# Fitting a Minibinder to a Strand of YdaF

An exposed strand poses two chemical problems for a binder: its backbone needs hydrogen-bond partners, and its mixture of aromatic and charged side chains needs compatible neighbours. The target here, the ribosomal N-acetyltransferase YdaF from Staphylococcaceae, presents such a site. All structures and effects on binding below are a model's informed guesses, not measurements.

Target sequence: MDFFYFPVDEDIKLAQPETFMAEPLFQVIEQDRAFLSTYLPFIDHTLTVEDELNFIKLMLKKQAAGEHRLFVIYYRDQVVGTIDIQQIDLENKKAFVGYWLQSKYNGLGIIARCLHKICDFAFNTLDLNKLSLHINTKNKASQKVAERANFRFVGTDKDESFERGQFEDFHRYALLKHEFNTETSL

Starting binder: MKVKVKFEFEPLEDENGEPYAEVTFFFEEEIGLPMESDHRFDRSVTEDEVEEKAEELKKSLEELLR

Backbone model:
Amino acid sequence: MDFFYFPVDEDIKLAQPETFMAEPLFQVIEQDRAFLSTYLPFIDHTLTVEDELNFIKLMLKKQAAGEHRLFVIYYRDQVVGTIDIQQIDLENKKAFVGYWLQSKYNGLGIIARCLHKICDFAFNTLDLNKLSLHINTKNKASQKVAERANFRFVGTDKDESFERGQFEDFHRYALLKHEFNTETSL
Amino acid sequence: MKVKVKFEFEPLEDENGEPYAEVTFFFEEEIGLPMESDHRFDRSVTEDEVEEKAEELKKSLEELLR
């Protein structure tokens, strides 16, 4: 099925979501549910292909409203995860970034490469000034991704999320447009 | 909105050894990152058929970005 994408490199495409992607995305979630659900509460509520289809439809509506931008990650022609720009605030020129990746593709630098492309898109196409990452304090792998992408640690939001009957603490990281452009110069 | 389309051909074989033409369409919009899309044609595809597909994809992308 043909789709529109931003090339990241020869292996990675960031696809504009379409409804036919619900099936492969759901299959990835189903195959990797135990791992993905550790830090992603929405996995507990993604029980059918229809749930994923409705999520894609919602994201398309939010994209049209300028509130959210979802991309499907293709690695060597396989759907492997998503990365998105969330809660886009055009007045204050800021947003959050979220992502997830099928665990068998961990350790290949896929998220880091996608995140760099997303920062470039957010800062230079969407004209945002600040991107933030909210990462569970227990999720050390995701924290390393933020650090390697030169996001600055801002602080810890205690009791930020209520997940599976418990409050969870989140580290907040941020990157400013000028910090991103300075690093990529020369 | 202005979307301009360019395309490049690549003759290939599928997993059964059957020939096909893969065409990569490049979409240039006024603002933003350039997007791409790939399509497999029968190897006998004509330029008119590729241009028809390019126009179809252009309209789809313009609607998507509206």

The third strand of this 66-residue binder pairs with the backbone of target Tyr5, while its helix lies against target Phe4. Each trial makes one or more swaps in the incumbent, the best design so far.

## The pairing strand

Trial 1 puts isoleucine in place of Leu33, a binder strand residue touching target Phe6, Lys117 and Phe121. Predicted binding is essentially unchanged, and the incumbent stays. Isoleucine keeps both aromatic contacts and trades target Lys117 for Thr125, suggesting that either isomer can cover this patch.

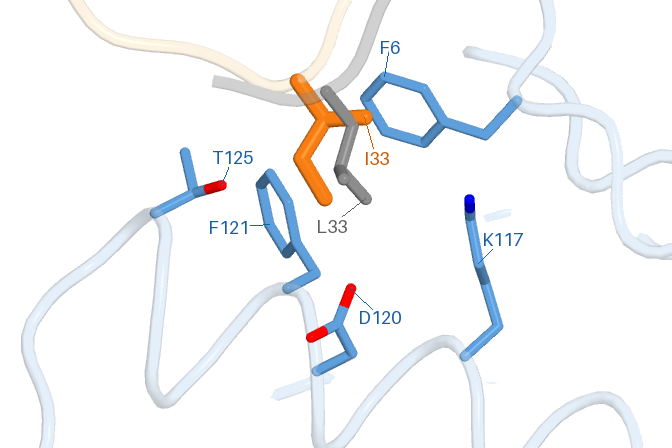
Isoleucine (orange) in place of Leu33 (gray), with target residues including Phe6, Phe121 and Thr125 in blue. Here and below, any dashes link polar atoms that lie close in one sampled model; some don't hold up in repeat predictions, and the text doesn't count them.

Trial 2 combines tyrosine in place of Met35 with arginine in place of Glu36. The methionine touches target Phe4, Tyr5 and Phe6; the glutamate hydrogen-bonds to target Tyr5 and touches Pro7. Our calculations indicate that the pair is roughly neutral toward complex formation, so neither is kept. Tyrosine adds hydrogen bonds to target Gln16 and Arg69, while arginine preserves the backbone pairing but loses the side-chain bond. Gains and losses may cancel.

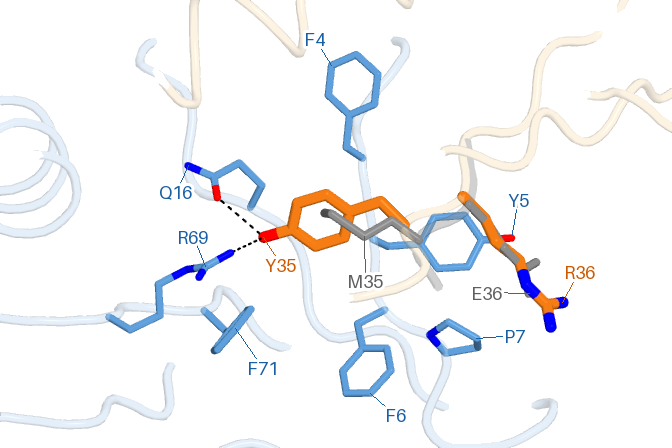
Tyrosine in place of Met35 and arginine in place of Glu36, with target Tyr5, Gln16 and Arg69.

Trial 3 puts methionine in place of Glu36 and valine in place of Asp38. Both acids hydrogen-bond to target Tyr5, and the aspartate forms a salt bridge with target Lys13. The predicted effect on binding is unfavorable, and the incumbent stands. Those side-chain bonds vanish, although the backbone pairing survives. Their loss probably matters, but neither swap can be blamed alone.

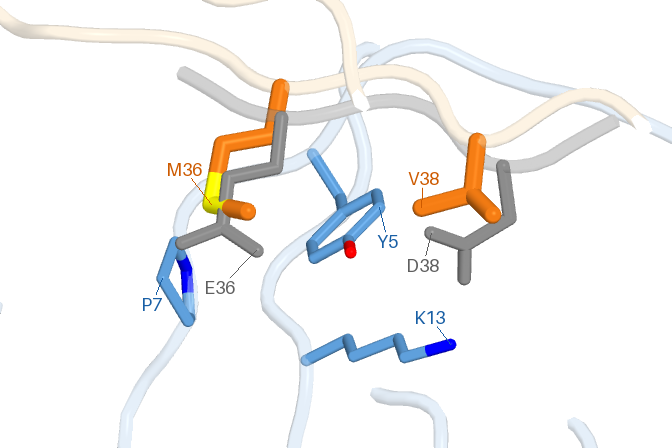
Methionine in place of Glu36 and valine in place of Asp38, with target Tyr5, Pro7 and Lys13.

Trial 4 puts leucine in place of Ser37, which hydrogen-bonds to the backbone of target Phe3 and touches Phe4. In this variant, the binder's modelled hold on the target is much stronger, and it becomes the incumbent. Leucine rests against target Asp2, Phe3 and Phe4. Burying more nonpolar surface apparently outweighs losing both the hydrogen bond and a salt bridge between binder Lys53 and target Asp2.

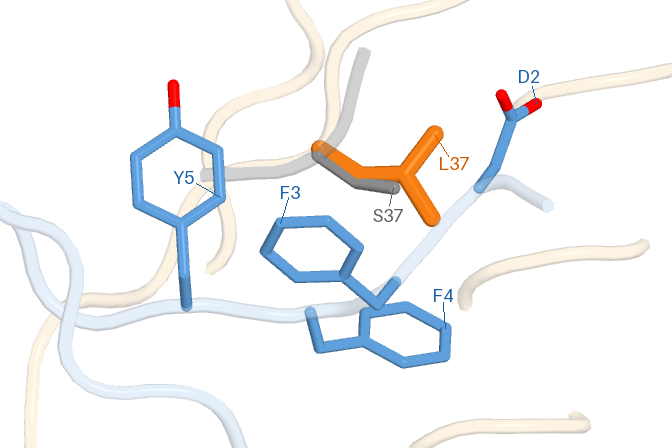
Leucine in place of Ser37, with target Asp2, Phe3 and Phe4.

## Where helix and strand flank target Phe4

Trial 5 puts arginine in place of Ser60, a helix residue touching target Phe4. In terms of binding, the variant is predicted to be about the same, so serine stays. Arginine reaches the backbone of target Asp2 and forms a salt bridge with target Glu18. The cost of desolvating and ordering a long side chain may offset these bonds.

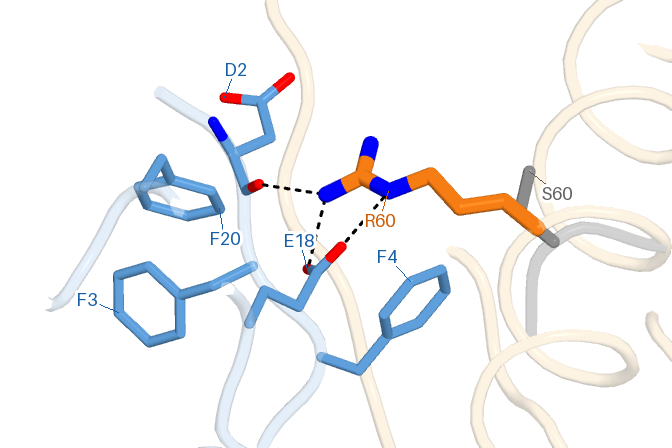
Arginine in place of Ser60, with target Asp2, Phe4 and Glu18.

Trial 6 tests isoleucine in place of Leu61, another helix contact with target Phe4. Our calculations indicate that the swap disfavors complex formation, and it is dropped. The contact persists, so the explanation may lie in shape: branching at the beta carbon alters packing and suits a helix less well.

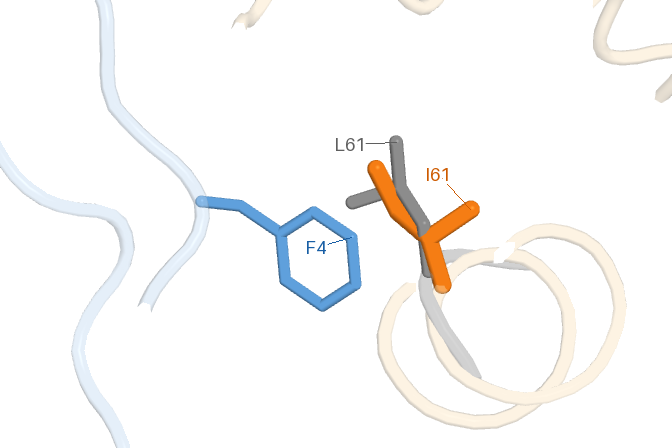
Isoleucine in place of Leu61, beside target Phe4.

Trial 7 pairs valine in place of Leu33 with arginine in place of His39, both on the strand. The leucine now touches target Phe6, Phe71 and Phe121, and the histidine hydrogen-bonds to target Asp2. The computed effect on binding is unfavorable, so both are dropped. Arginine forms a salt bridge with Asp2, while valine gains other neighbours but loses Phe71. Poorer aromatic coverage is plausible, though the swaps cannot be separated.

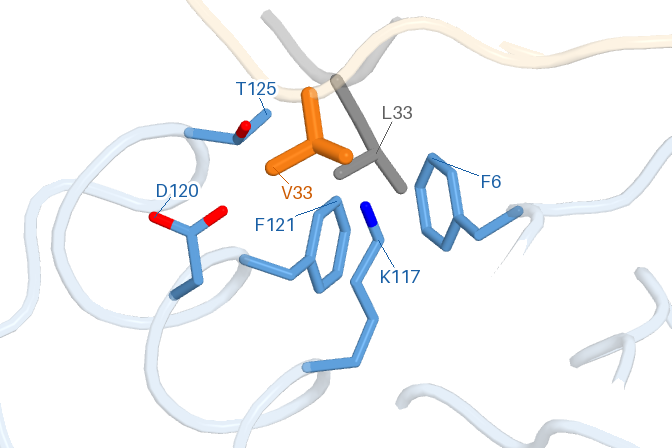
Valine in place of Leu33, with target Phe6, Phe121 and Thr125 and the old binder laid onto the new pose.

Trial 8 puts alanine in place of Met35, which currently touches target Tyr5 and Gln16. The binder's predicted hold is weaker, and methionine stays. Alanine meets only target Phe6, suggesting that this position needs a longer reach.

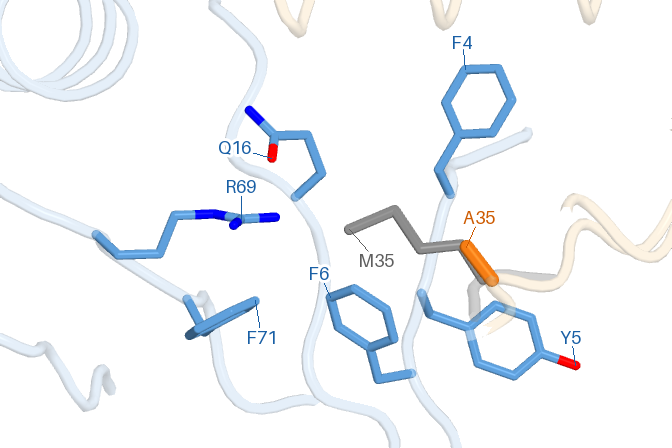
Alanine in place of Met35, with target Tyr5, Phe6 and Gln16.

Trial 9 puts aspartate in place of Leu64, a helix residue lying against target Phe4, Gln16 and Glu18. Binding is predicted to be impaired, and the incumbent remains. Aspartate gives up that packing and brings a negative charge near Glu18, probably adding repulsion.

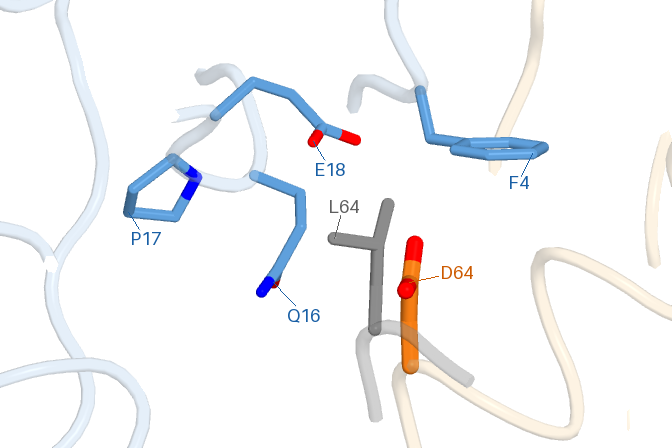
Aspartate in place of Leu64, with target Phe4, Gln16 and Glu18.

Trial 10 tests glutamine in place of Glu36, the strand residue paired with target Tyr5. Our calculations indicate little effect on complex formation, so glutamate stays. Glutamine preserves the hydrogen bonds and the contact with target Pro7, implying that the charge itself contributes little.

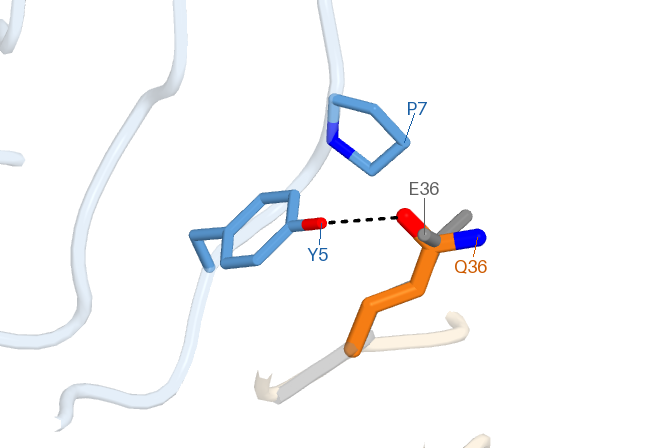
Glutamine in place of Glu36, with target Tyr5 and Pro7.

Trial 11 puts valine in place of Leu61, against target Phe4. The predicted effect on binding is strongly unfavorable, and leucine is retained. Valine still touches the ring, but binder Met35 loses target Gln16 and binder Leu64 loses target Glu18. Beta-branched like isoleucine and smaller still, valine may change how the whole binder sits.

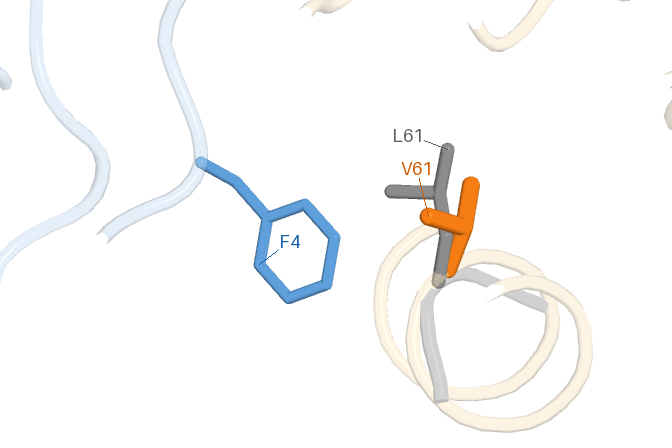
Valine in place of Leu61, with target Phe4 and the old binder laid onto the new pose.

## The rim and its neighbouring contacts

Trial 12 puts tyrosine in place of Leu64, which touches target Phe4, Gln16 and Glu18. The binder's computed hold is weaker, and the swap is discarded. Tyrosine keeps the first two contacts and hydrogen-bonds to Glu18, but binder Met35 loses Gln16. The ring may be too bulky to fit without disturbing its neighbours.

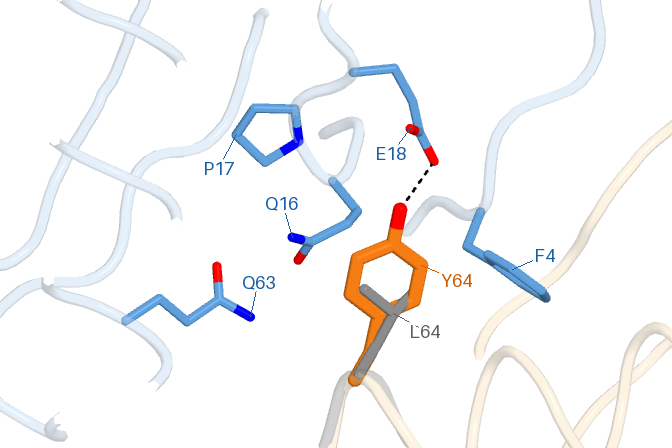
Tyrosine in place of Leu64, with target Phe4, Gln16 and Glu18 and the old binder laid onto the new pose.

Trial 13 puts asparagine in place of Gly32, which grazes target Thr125 from the start of the pairing strand. Predicted binding is severely impaired, so glycine stays. Asparagine's contact is just as marginal and does not explain the result. Glycine may permit a backbone shape that positions the strand.

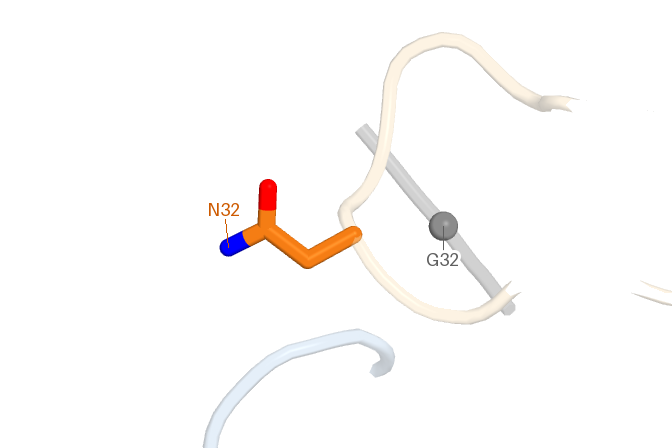
Asparagine in place of Gly32, with the old binder laid onto the new pose and no target residue close enough to draw.

Trial 14 puts lysine in place of Pro34, a strand residue that only brushes target Tyr5, Phe6 and Pro7. Our calculations indicate that the swap favors complex formation, and this variant becomes the incumbent. Lysine also makes scant contact, so the benefit may come from the backbone, where proline fits a regular strand poorly.

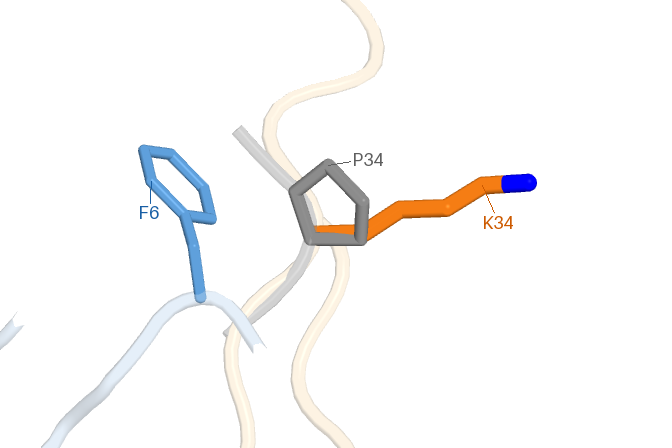
Lysine in place of Pro34, near target Phe6.

Trial 15 tests arginine in place of Leu64, now against target Phe4 and Glu18. The expected effect on binding is unfavorable, and leucine stays. Arginine keeps both contacts and adds a salt bridge to Glu18, yet binder Met35 again loses target Gln16. Taken with aspartate and tyrosine, this suggests a preference for a medium-sized nonpolar side chain.

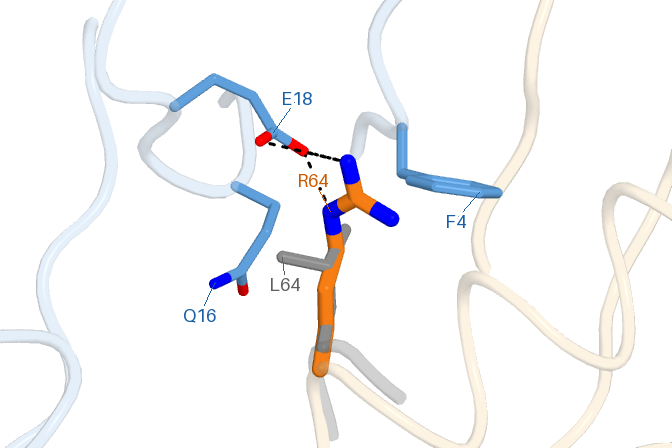
Arginine in place of Leu64, with target Phe4, Gln16 and Glu18.

Trial 16 puts aspartate in place of Met35, which here touches target Phe4, Tyr5 and Gln16. The binder's predicted hold is far weaker, and the incumbent stands. The variant cannot be placed reliably on the target, so its contacts are unknown. A short, charged side chain is probably costly among these aromatic rings.

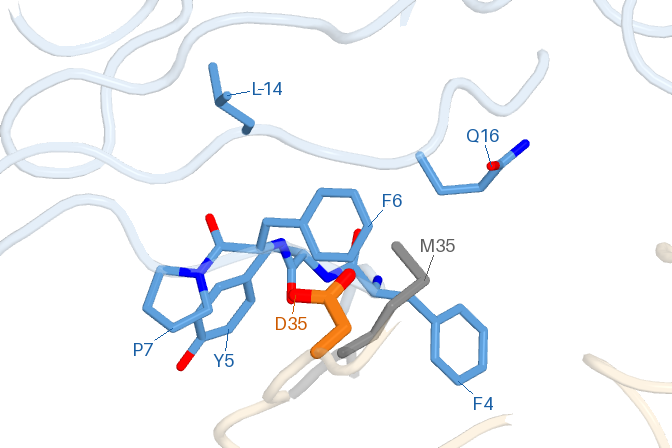
Aspartate in place of Met35, with target Phe4, Tyr5 and Gln16 and the variant laid onto the earlier design's pose.

Trial 17 combines arginine in place of Ser60 with serine in place of Arg66, at the binder's terminus. The old residues only skim target Phe4 and Ala64, respectively. Predicted binding is improved, and both swaps are kept. Binder Arg60 lies against target Phe4, hydrogen-bonds to the Asp2 backbone and forms a salt bridge with Glu18, while binder Ser66 remains peripheral. Those same arginine contacts brought no clear gain in trial 5, so the terminal swap or the presence of binder Lys34 may matter.

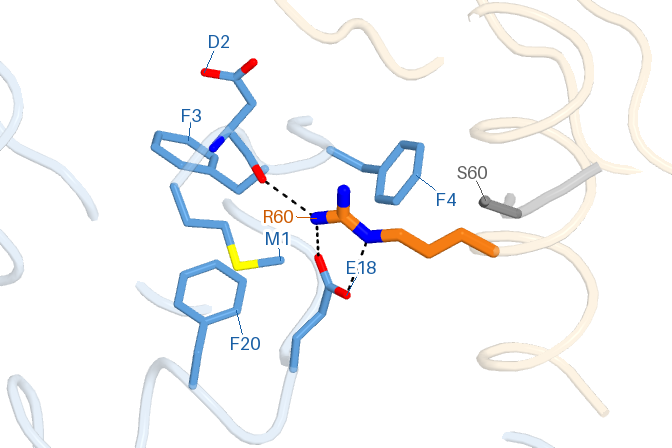
Arginine in place of Ser60, with target Asp2, Phe4 and Glu18.

## The whole interface

The best design comes from trial 17 and carries Lys34, Leu37, Arg60 and Ser66. It is predicted to bind far better than the start, and its interface is modelled with confidence.

Final binder: MKVKVKFEFEPLEDENGEPYAEVTFFFEEEIGLKMELDHRFDRSVTEDEVEEKAEELKKRLEELLS

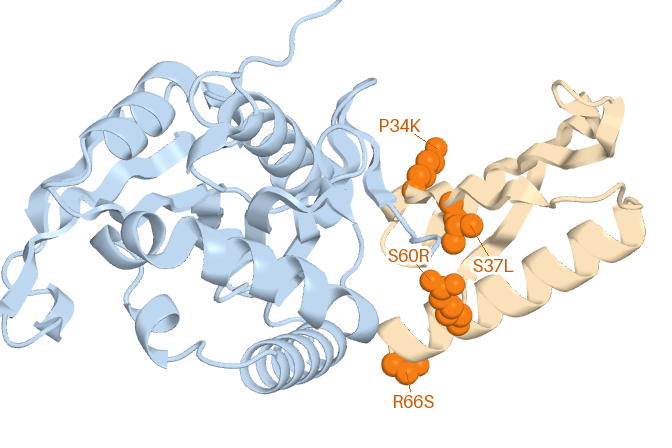
The final complex, with the target pale blue, the binder pale orange and side chains that differ from the start as orange spheres.

The predictions favor a nonpolar enclosure for target Phe4, built from binder Phe27, Met35, Leu37, Leu57, Leu61 and Leu64. Leucine is the preferred residue among those tried at 37, 61 and 64. Position 35 appears to need a large, uncharged side chain, and leucine or isoleucine at 33 covers target Phe6 and Phe121.

Along the binder's strand, the predictions favor backbone pairing with target Tyr5, glutamate or glutamine at 36, and probably aspartate at 38 facing target Lys13. They also favor glycine at 32, lysine over proline at 34 and, beyond the strand, Arg60 together with Ser66. They disfavor small or acidic residues at 35, beta-branching at 61, and charged or bulky residues at 64, even when these offer a new hydrogen bond or salt bridge.